# Variants of a minibinder against an Anaerococcus LuxR family regulator

The target was a LuxR family transcriptional regulator from Anaerococcus.

Target sequence: MKIIILDDHKIFGESLRALLMENAEISQCDFVSAIEEFYKKIETDSYDICLLDINLDKNSGFDVLKNLRAKKFGFKILILSSYTNPIYKKKALDLGAAGYISKSIDSKSLIEKICQINNGFSFTNEKHFENPLTKREEEVLKALITGKTNTQIAKGLYISERTLYHHIENIYNKLKVENKVELYGKALELGYVDRF

Starting binder: SRRLPRMARRLMTLLQPSLNELRERGGPEEDMRRVRRYKRELERLFREGRYEEFIEVYRKAARILFTPSEYRAAEDLLEAFRREANQ

Folding the sequences together gives this model.
């Protein structure tokens, strides 16, 4: 099978390419670190599988995924991510990715999943996570991380401050955070706020 | 890196709620003055591309504004910023 890797982390990408080339079932594995070079490569060569880093600069990994879907390229897309991110995983699968895998995966398991996808399986190797926050709790979270005061947030959401404190407490318990700095870090990790 | 300006803005935004709390409880005027100076310095250091100095000035502001647990969490965010700046 022929594989292309798009990842802006050059050491990871080259190491992964070298690892995959040790497998006799992989006849070609190319690494590109730039989106423009990636598009040139897929226009000139044919591939069976694309390993796509979703955490490309400015979240452009989702834009690449959308573009590949629109152009109907004949390869299957396996997403690699440095983070456990249930919102990003759902978004990637909805956009037609064949799988979504953590970069922390061991090499044997990664090769097994590549082979399964090449044989026509579509899967995740992680449990589906329900969004732990309600729609209202997401609105409160997004407002909290903007630096607005609780009074401003309560006014903007047309709720009392007491109701707001209840939502904040629930968010803190559900996300297992103890302060606003941890809350912001967790919100980034889980994809409630896009990485920038 | 194209992500770096947004990371810097979010780091600076995180200081504001704690500064507001310090003001509301009548915190030391010298602390208020230092933090306002550090915020201006953060804007300048980022604009000038002086990212290690940005991190050090941020730590100074965080030592005044953040609890010990908040400060520890901020170190993780600052390390992410440093890694992004080195790409």
């Amino acid at each position: 099978m022929k594989i292309i890797i798009l990842d802006d982390h050059k050491i990871f990408g080259e190491s992964l390419r070298a690892l995959l080339m040790e497998n006799a079932e992989i006849s070609q594995c190319d690494f590109v670190s730039a989106i423009e070079e990636f598009y040139k490569k897929i226009e000139t060569d044919s591939y069976d599988i694309c390993l796509l880093d979703i955490n490309l600069d400015k979240n452009s990994g989702f834009d690449v995924l959308k573009n590949l879907r629109a152009k109907k390229f004949g390869f299957k897309i396996l997403i690699l991510s440095s983070y456990t991110n249930p919102i990003y995983k759902k978004k990637a699968l909805d956009l037609g990715a064949a799988g979504y895998i953590s970069k922390s995966i061991d090499s044997k398991s990664l090769i097994e999943k590549i082979c399964q996808i090449n044989n026509g399986f579509s899967f995740t190797n992680e449990k589906h996570f329900e969004n732990p926050l309600t729609k209202r709790e997401e609105e409160v979270l997004k407002a909290l991380i903007t630096g607005k005061t609780n009074t401003q947030i309560a006014k903007g959401l047309y709720i009392s401050e007491r109701t707001l404190y209840h939502h904040i407490e629930n968010i803190y318990n559900k996300l297992k955070v103890e302060n606003k700095v941890e809350l912001y870090g967790k919100a980034l990790e889980l994809g409630y706020v896009d990485r920038f | 890196s194209r992500r770096l300006p947004r990371m810097a803005r979010r780091l600076m935004t995180l200081l504001q709620p704690s500064l507001n709390e310090l003001r509301e409880r009548g915190g030391p005027e010298e602390d208020m003055r230092r933090v306002r100076r550090y915020k201006r310095e953060l804007e300048r250091l980022f604009r000038e591309g002086r990212y290690e100095e940005f991190i050090e000035v941020y730590r100074k502001a965080a030592r005044i504004l953040f609890t010990p647990s908040e400060y520890r969490a901020a170190e993780d965010l600052l390390e992410a910023f440093r890694r992004e700046a080195n790409q």

All structures and outcomes described here were predicted computationally and remain unverified by measurement.

## Round 1: Glu70→Arg, Ala73→Gln, Leu77→Arg

With Glu70→Arg, Ala73→Gln and Leu77→Arg, the complex was predicted to be less stable than with the template (the best design so far, initially the starting binder). In binder helix 4, Glu70 had formed a salt bridge with target Lys180, while Ala73 lay against target Val181 and Glu182, and Leu77 against target Tyr184. The variant could not be placed reliably, perhaps because Arg70 brought a like charge toward that lysine.

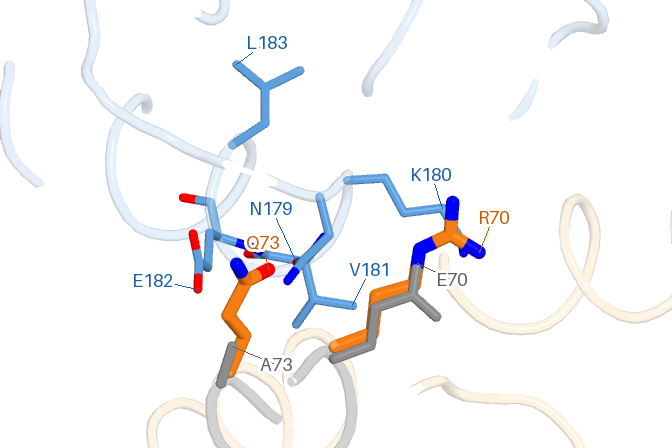
Glu70→Arg and Ala73→Gln near target Lys180, Val181 and Glu182, with old side chains gray, new ones orange and target residues blue. Only one of the repeated predictions is pictured each time, with dashes for its possible hydrogen bonds; the text follows the consensus of the predictions, so the two can differ.

## Round 2: Arg6→Val, Ser69→Asn, Glu70→Trp

In the Arg6→Val, Ser69→Asn and Glu70→Trp variant, predicted recognition of the target was poorer. Arg6, in binder helix 1, had touched target Phe196, and Ser69, in helix 4, had hydrogen-bonded to target Asn179. The new contacts were uncertain, but tryptophan could not have kept the salt bridge.

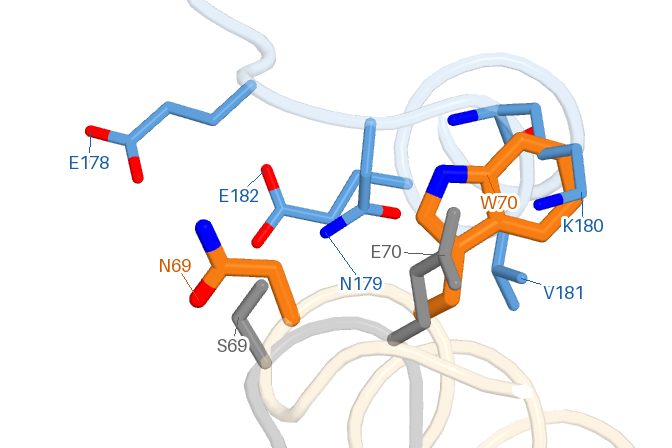
Glu70→Trp and Ser69→Asn beside target Asn179, Lys180 and Val181.

## Round 3: Arg3→Asn, Leu14→Tyr, Ser69→His

Where Arg3→Asn, Leu14→Tyr and Ser69→His were made, modelled affinity slipped. In binder helix 1, Arg3 had touched target Phe196 near the like-charged Arg195, and Leu14 had rested on target Tyr184. No dependable arrangement emerged, although the larger, more polar tyrosine may have fitted the leucine's place poorly.

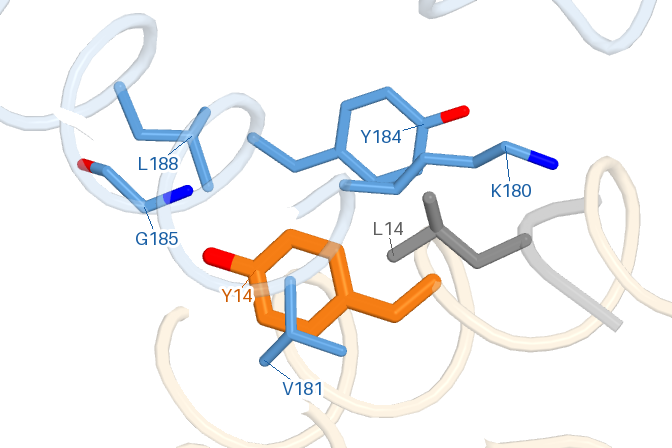
Leu14→Tyr with target Lys180, Val181 and Tyr184.

## Round 4: Arg3→Pro, Arg10→Lys, Glu70→Ala

Once the binder acquired Arg3→Pro, Arg10→Lys and Glu70→Ala, the computed complex was less stable. Arg10, in binder helix 1, had leaned on target Tyr184. Lysine conserved its charge, whereas Ala70 removed the acidic partner of target Lys180, a plausible cost that the unresolved geometry could not confirm.

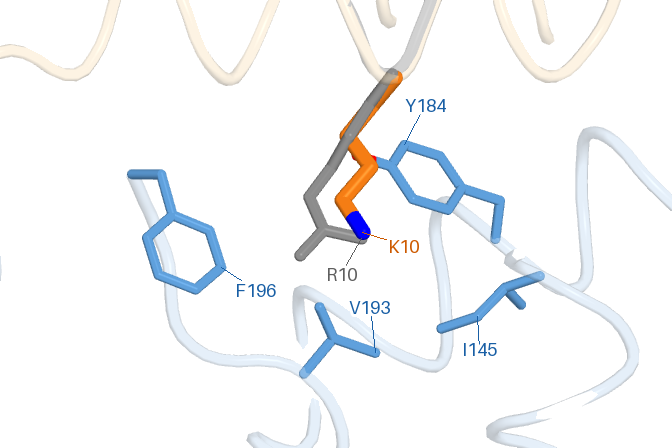
Arg10→Lys among target Ile145, Tyr184, Val193 and Phe196.

## Round 5: Ser69→Phe, Ala74→Gly, Leu77→Tyr

The variant bearing Ser69→Phe, Ala74→Gly and Leu77→Tyr was predicted to recognize the target less well, and its placement was doubtful. Phenylalanine could not replace the serine's hydrogen bond to target Asn179. Binder Ala74 had only grazed target Val181, but glycine may have loosened helix 4.

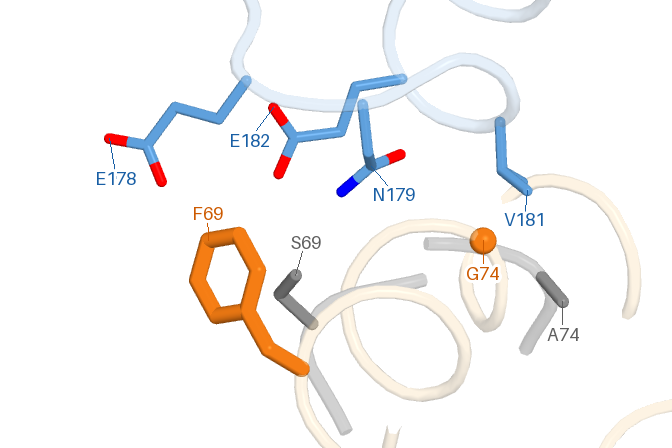
Ser69→Phe and Ala74→Gly near target Asn179, Val181 and Glu182.

## Round 6: Arg3→Gly, Arg10→Gln, Glu70→Ser

With Arg3→Gly, Arg10→Gln and Glu70→Ser, expected affinity fell. No trustworthy contacts could be assigned. Once again the binder had given up the acid facing target Lys180, suggesting that this charge mattered, though the helix 1 edits could also have contributed.

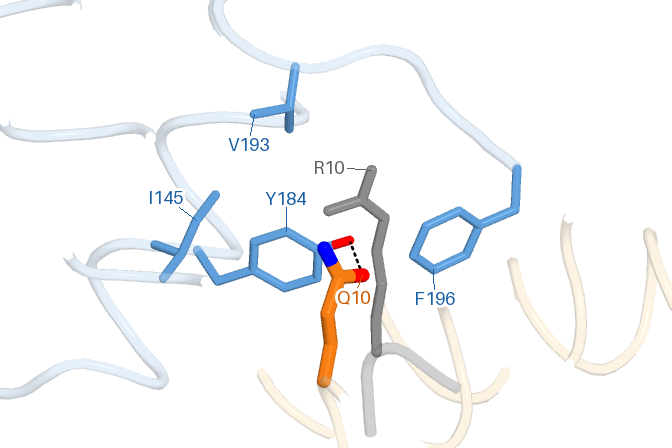
Arg10→Gln with target Ile145, Tyr184, Val193 and Phe196.

## Round 7: Pro17→Ser, Ser69→Gln, Gln87→His

Given Pro17→Ser, Ser69→Gln and Gln87→His, the modelled complex was about as stable as before. In binder helix 1, Ser17 kept the proline's contact with target Lys180 but lost Gly147. Gln69 hydrogen-bonded to target Glu178 and Glu182 instead of Asn179, the terminal His87 brushed target Asp8, and binder Glu21 gained a salt bridge with target Lys180. Gains and losses apparently balanced, and the template stayed unchanged.

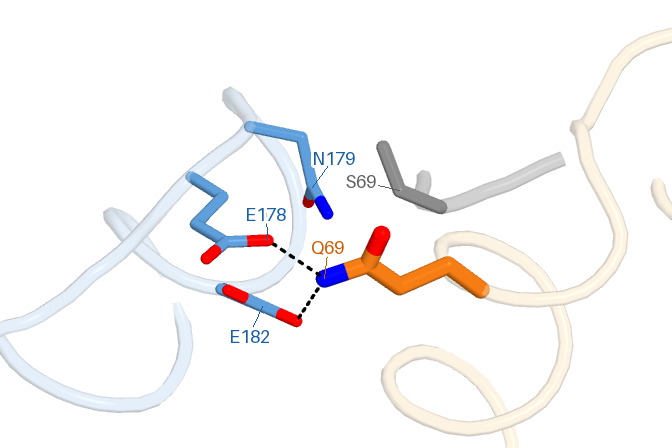
Ser69→Gln beside target Glu178, Asn179 and Glu182.

## Round 8: Leu14→Phe, Phe66→Val, Leu77→Arg

In the Leu14→Phe, Phe66→Val and Leu77→Arg variant, computed recognition was poorer. Both leucines had met target Tyr184, and Phe66, in a binder loop, had covered target Val181. Reshaping this hydrophobic surface and adding a charge may have spoiled the fit, but the binding mode was unclear.

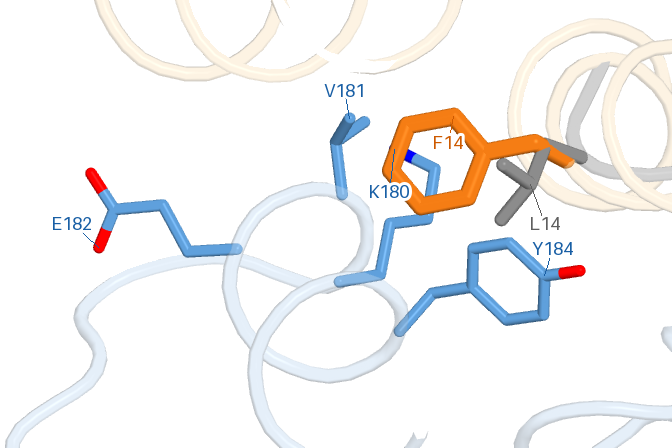
Leu14→Phe near target Val181 and Tyr184.

## Round 9: Ser18→Asn, Ser69→Thr, Leu77→Ile

Where Ser18→Asn, Ser69→Thr and Leu77→Ile were made, predicted affinity climbed, and the variant became the template. The binder shifted, and Ile77 reached target Val181, Gly185 and Leu188 as well as Tyr184. In helix 1, Asn18 kept the hydrogen bond to target Lys180 and Arg3 gained a salt bridge with target Asp194. Thr69 lost the hydrogen bond to target Asn179. Broader hydrophobic contact plausibly outweighed that loss, although no edit was tested alone.

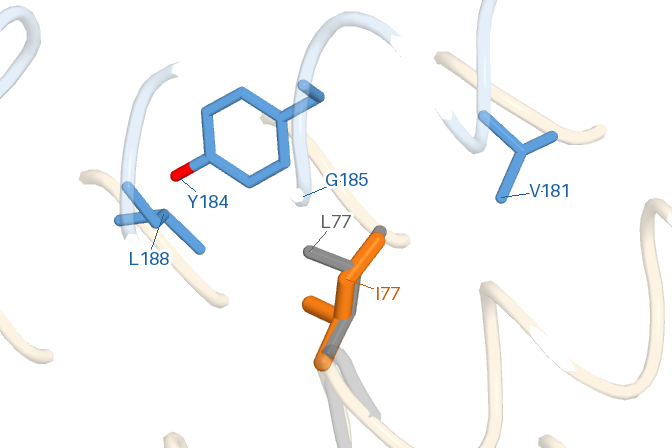
Leu77→Ile with target Val181, Tyr184, Gly185 and Leu188.

## Round 10: Ala73→Gln, Ala74→Val, Ile77→Phe

When the new template acquired Ala73→Gln, Ala74→Val and Ile77→Phe, the complex was predicted to be far less stable. Each edit enlarged a helix 4 side chain lying against or near target Val181. Crowding was a reasonable inference, though no reliable structure supported it.

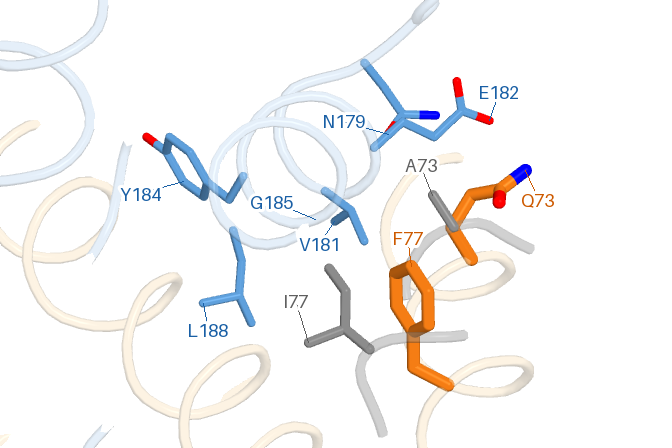
Ile77→Phe and Ala73→Gln near target Val181, Glu182, Tyr184 and Leu188.

## Round 11: Met7→Trp, Ala74→Tyr, Gln87→Leu

In the Met7→Trp, Ala74→Tyr and Gln87→Leu variant, modelled recognition was much poorer. Met7, in binder helix 1, had skimmed target Tyr184 and Leu188, Ala74 had grazed target Val181, and Gln87 had lacked a steady partner. The variant's position was unsettled, possibly because those light contacts left little room for aromatic rings.

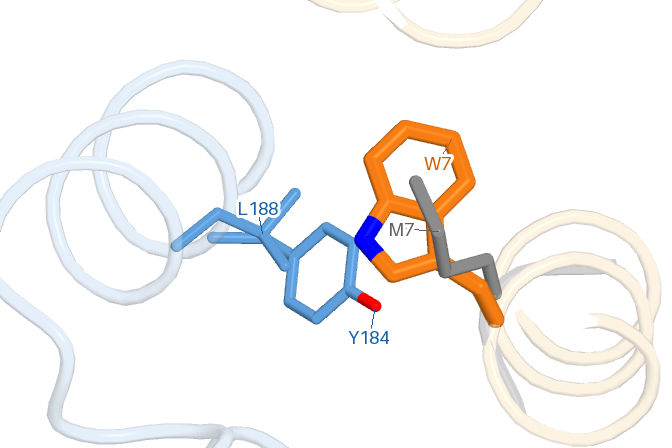
Met7→Trp beside target Tyr184 and Leu188.

## Round 12: Asn18→Gly, Arg36→Glu, Tyr58→Phe

With Asn18→Gly, Arg36→Glu and Tyr58→Phe, computed affinity dropped sharply, and no convincing complex emerged. Glycine removed the side chain that had hydrogen-bonded to target Lys180 and may have weakened helix 1. Binder Arg36 and Tyr58, in helices 2 and 3, had made no lasting target contact, so any effect there was probably indirect.

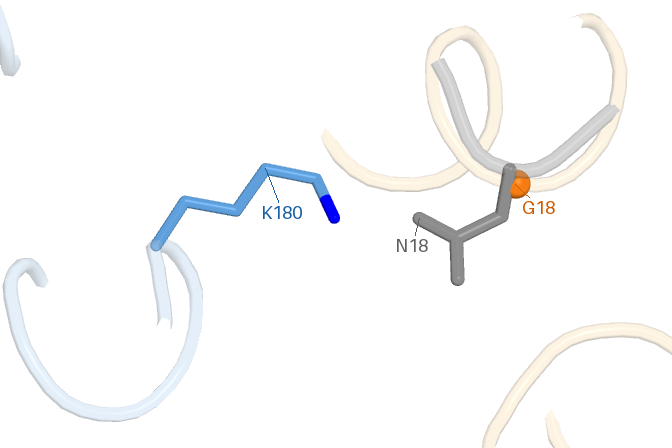
Asn18→Gly next to target Lys180.

## Round 13: Arg3→Met, Arg10→Val, Asn18→Ser

After Arg3→Met, Arg10→Val and Asn18→Ser, the predicted complex was far more stable, and all three edits entered the template. Binder Arg10 had touched target Ile145 and Tyr184 and hydrogen-bonded to the backbone of Leu144 and Ile145, whereas Val10 nestled among target Tyr184, Leu188 and Val193. Met3 traded the salt bridge with target Asp194 for contact with Asn119, and the restored Ser18 still hydrogen-bonded to target Lys180.

The binder shifted again, bringing its Arg9 onto target Phe196 and its Thr13 onto target Thr146 and Tyr184, while Ile77 left target Val181, Tyr184 and Leu188. Valine probably suited this nonpolar patch better than the long, polar arginine, lysine or glutamine, but its contribution was not isolated.

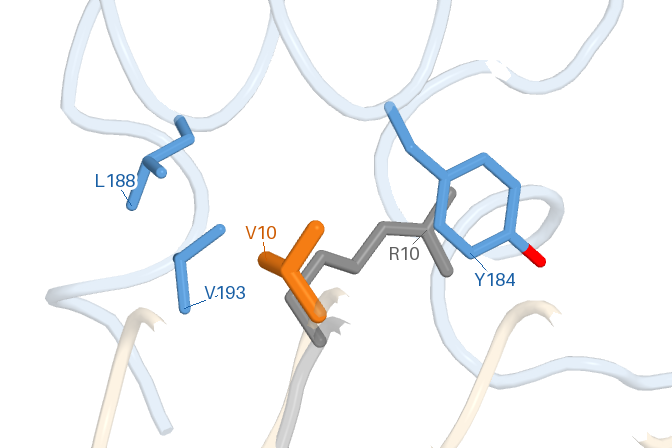
Arg10→Val among target Tyr184, Leu188 and Val193.

## Round 14: Arg2→Gly, Pro17→Val, Asp76→Arg

In the Arg2→Gly, Pro17→Val and Asp76→Arg variant, predicted recognition was better, and these edits were carried forward. In binder helix 4, Asp76 had lacked a steady partner, whereas Arg76 formed a salt bridge with target Glu182. Val17 added target Lys180 to the proline's contact with Gly147, and binder Arg83 gained a hydrogen bond to the backbone of target Phe123. These gains may have outweighed a loss in the binder's opening loop, where Gly2 gave up a salt bridge with target Asp48 and merely brushed Arg195.

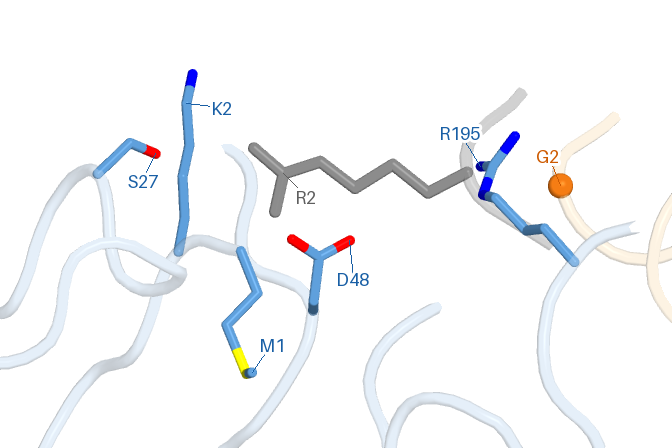
Arg2→Gly with target Asp48 and Arg195.

## Round 15: Val17→Ala, Glu70→Asp, Arg76→Pro

Where Val17→Ala, Glu70→Asp and Arg76→Pro were made, expected affinity fell steeply, and the binder could not be positioned with confidence. Its shorter Ala17 and Asp70 may have reached target Lys180 less well. Proline removed the charge paired with target Glu182 and probably distorted helix 4.

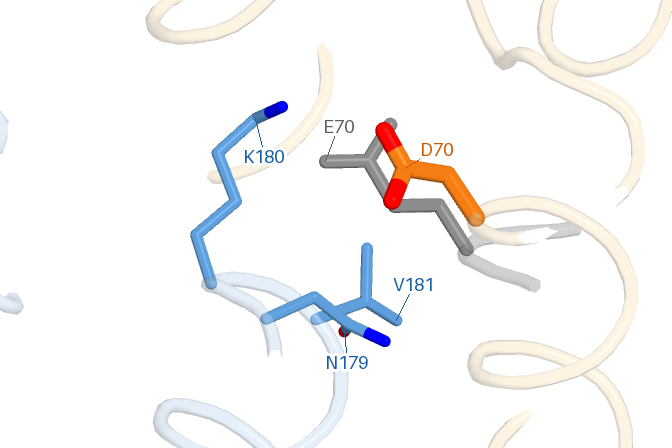
Glu70→Asp beside target Asn179, Lys180 and Val181.

## The final design and the target's preferences

The best design was the round 14 variant, predicted to bind far better than the start. It carried Arg2→Gly, Arg3→Met, Arg10→Val, Pro17→Val, Ser69→Thr, Asp76→Arg and Leu77→Ile.

Final binder: SGMLPRMARVLMTLLQVSLNELRERGGPEEDMRRVRRYKRELERLFREGRYEEFIEVYRKAARILFTPTEYRAAERILEAFRREANQ

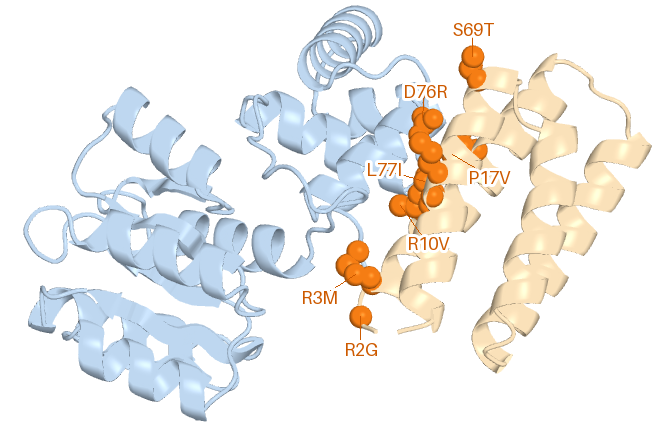
The whole final complex, with the target pale blue, the binder pale orange and side chains differing from the start as orange spheres.

Because edits came in groups, preferences at single positions remained inferences. The predictions favored a nonpolar center, with binder Val10 against target Tyr184, Leu188 and Val193, and binder Leu14, Phe66 and a small Ala73 around target Val181. Nearby, binder Met3 and Met7 covered target Phe121, while binder Pro5, Ala8, Arg9, Met12 and Phe46 gathered around target Phe196.

They also favored complementary polar groups: binder Glu70, Glu21 and a hydrogen-bonding residue 18 facing target Lys180, and binder Arg76 facing target Glu182. They disfavored variants that replaced binder Glu70, even with aspartate, enlarged positions 73 or 74, put aromatic rings at 14 or 77 or arginine at 77, or introduced glycine or proline into the helices at the interface.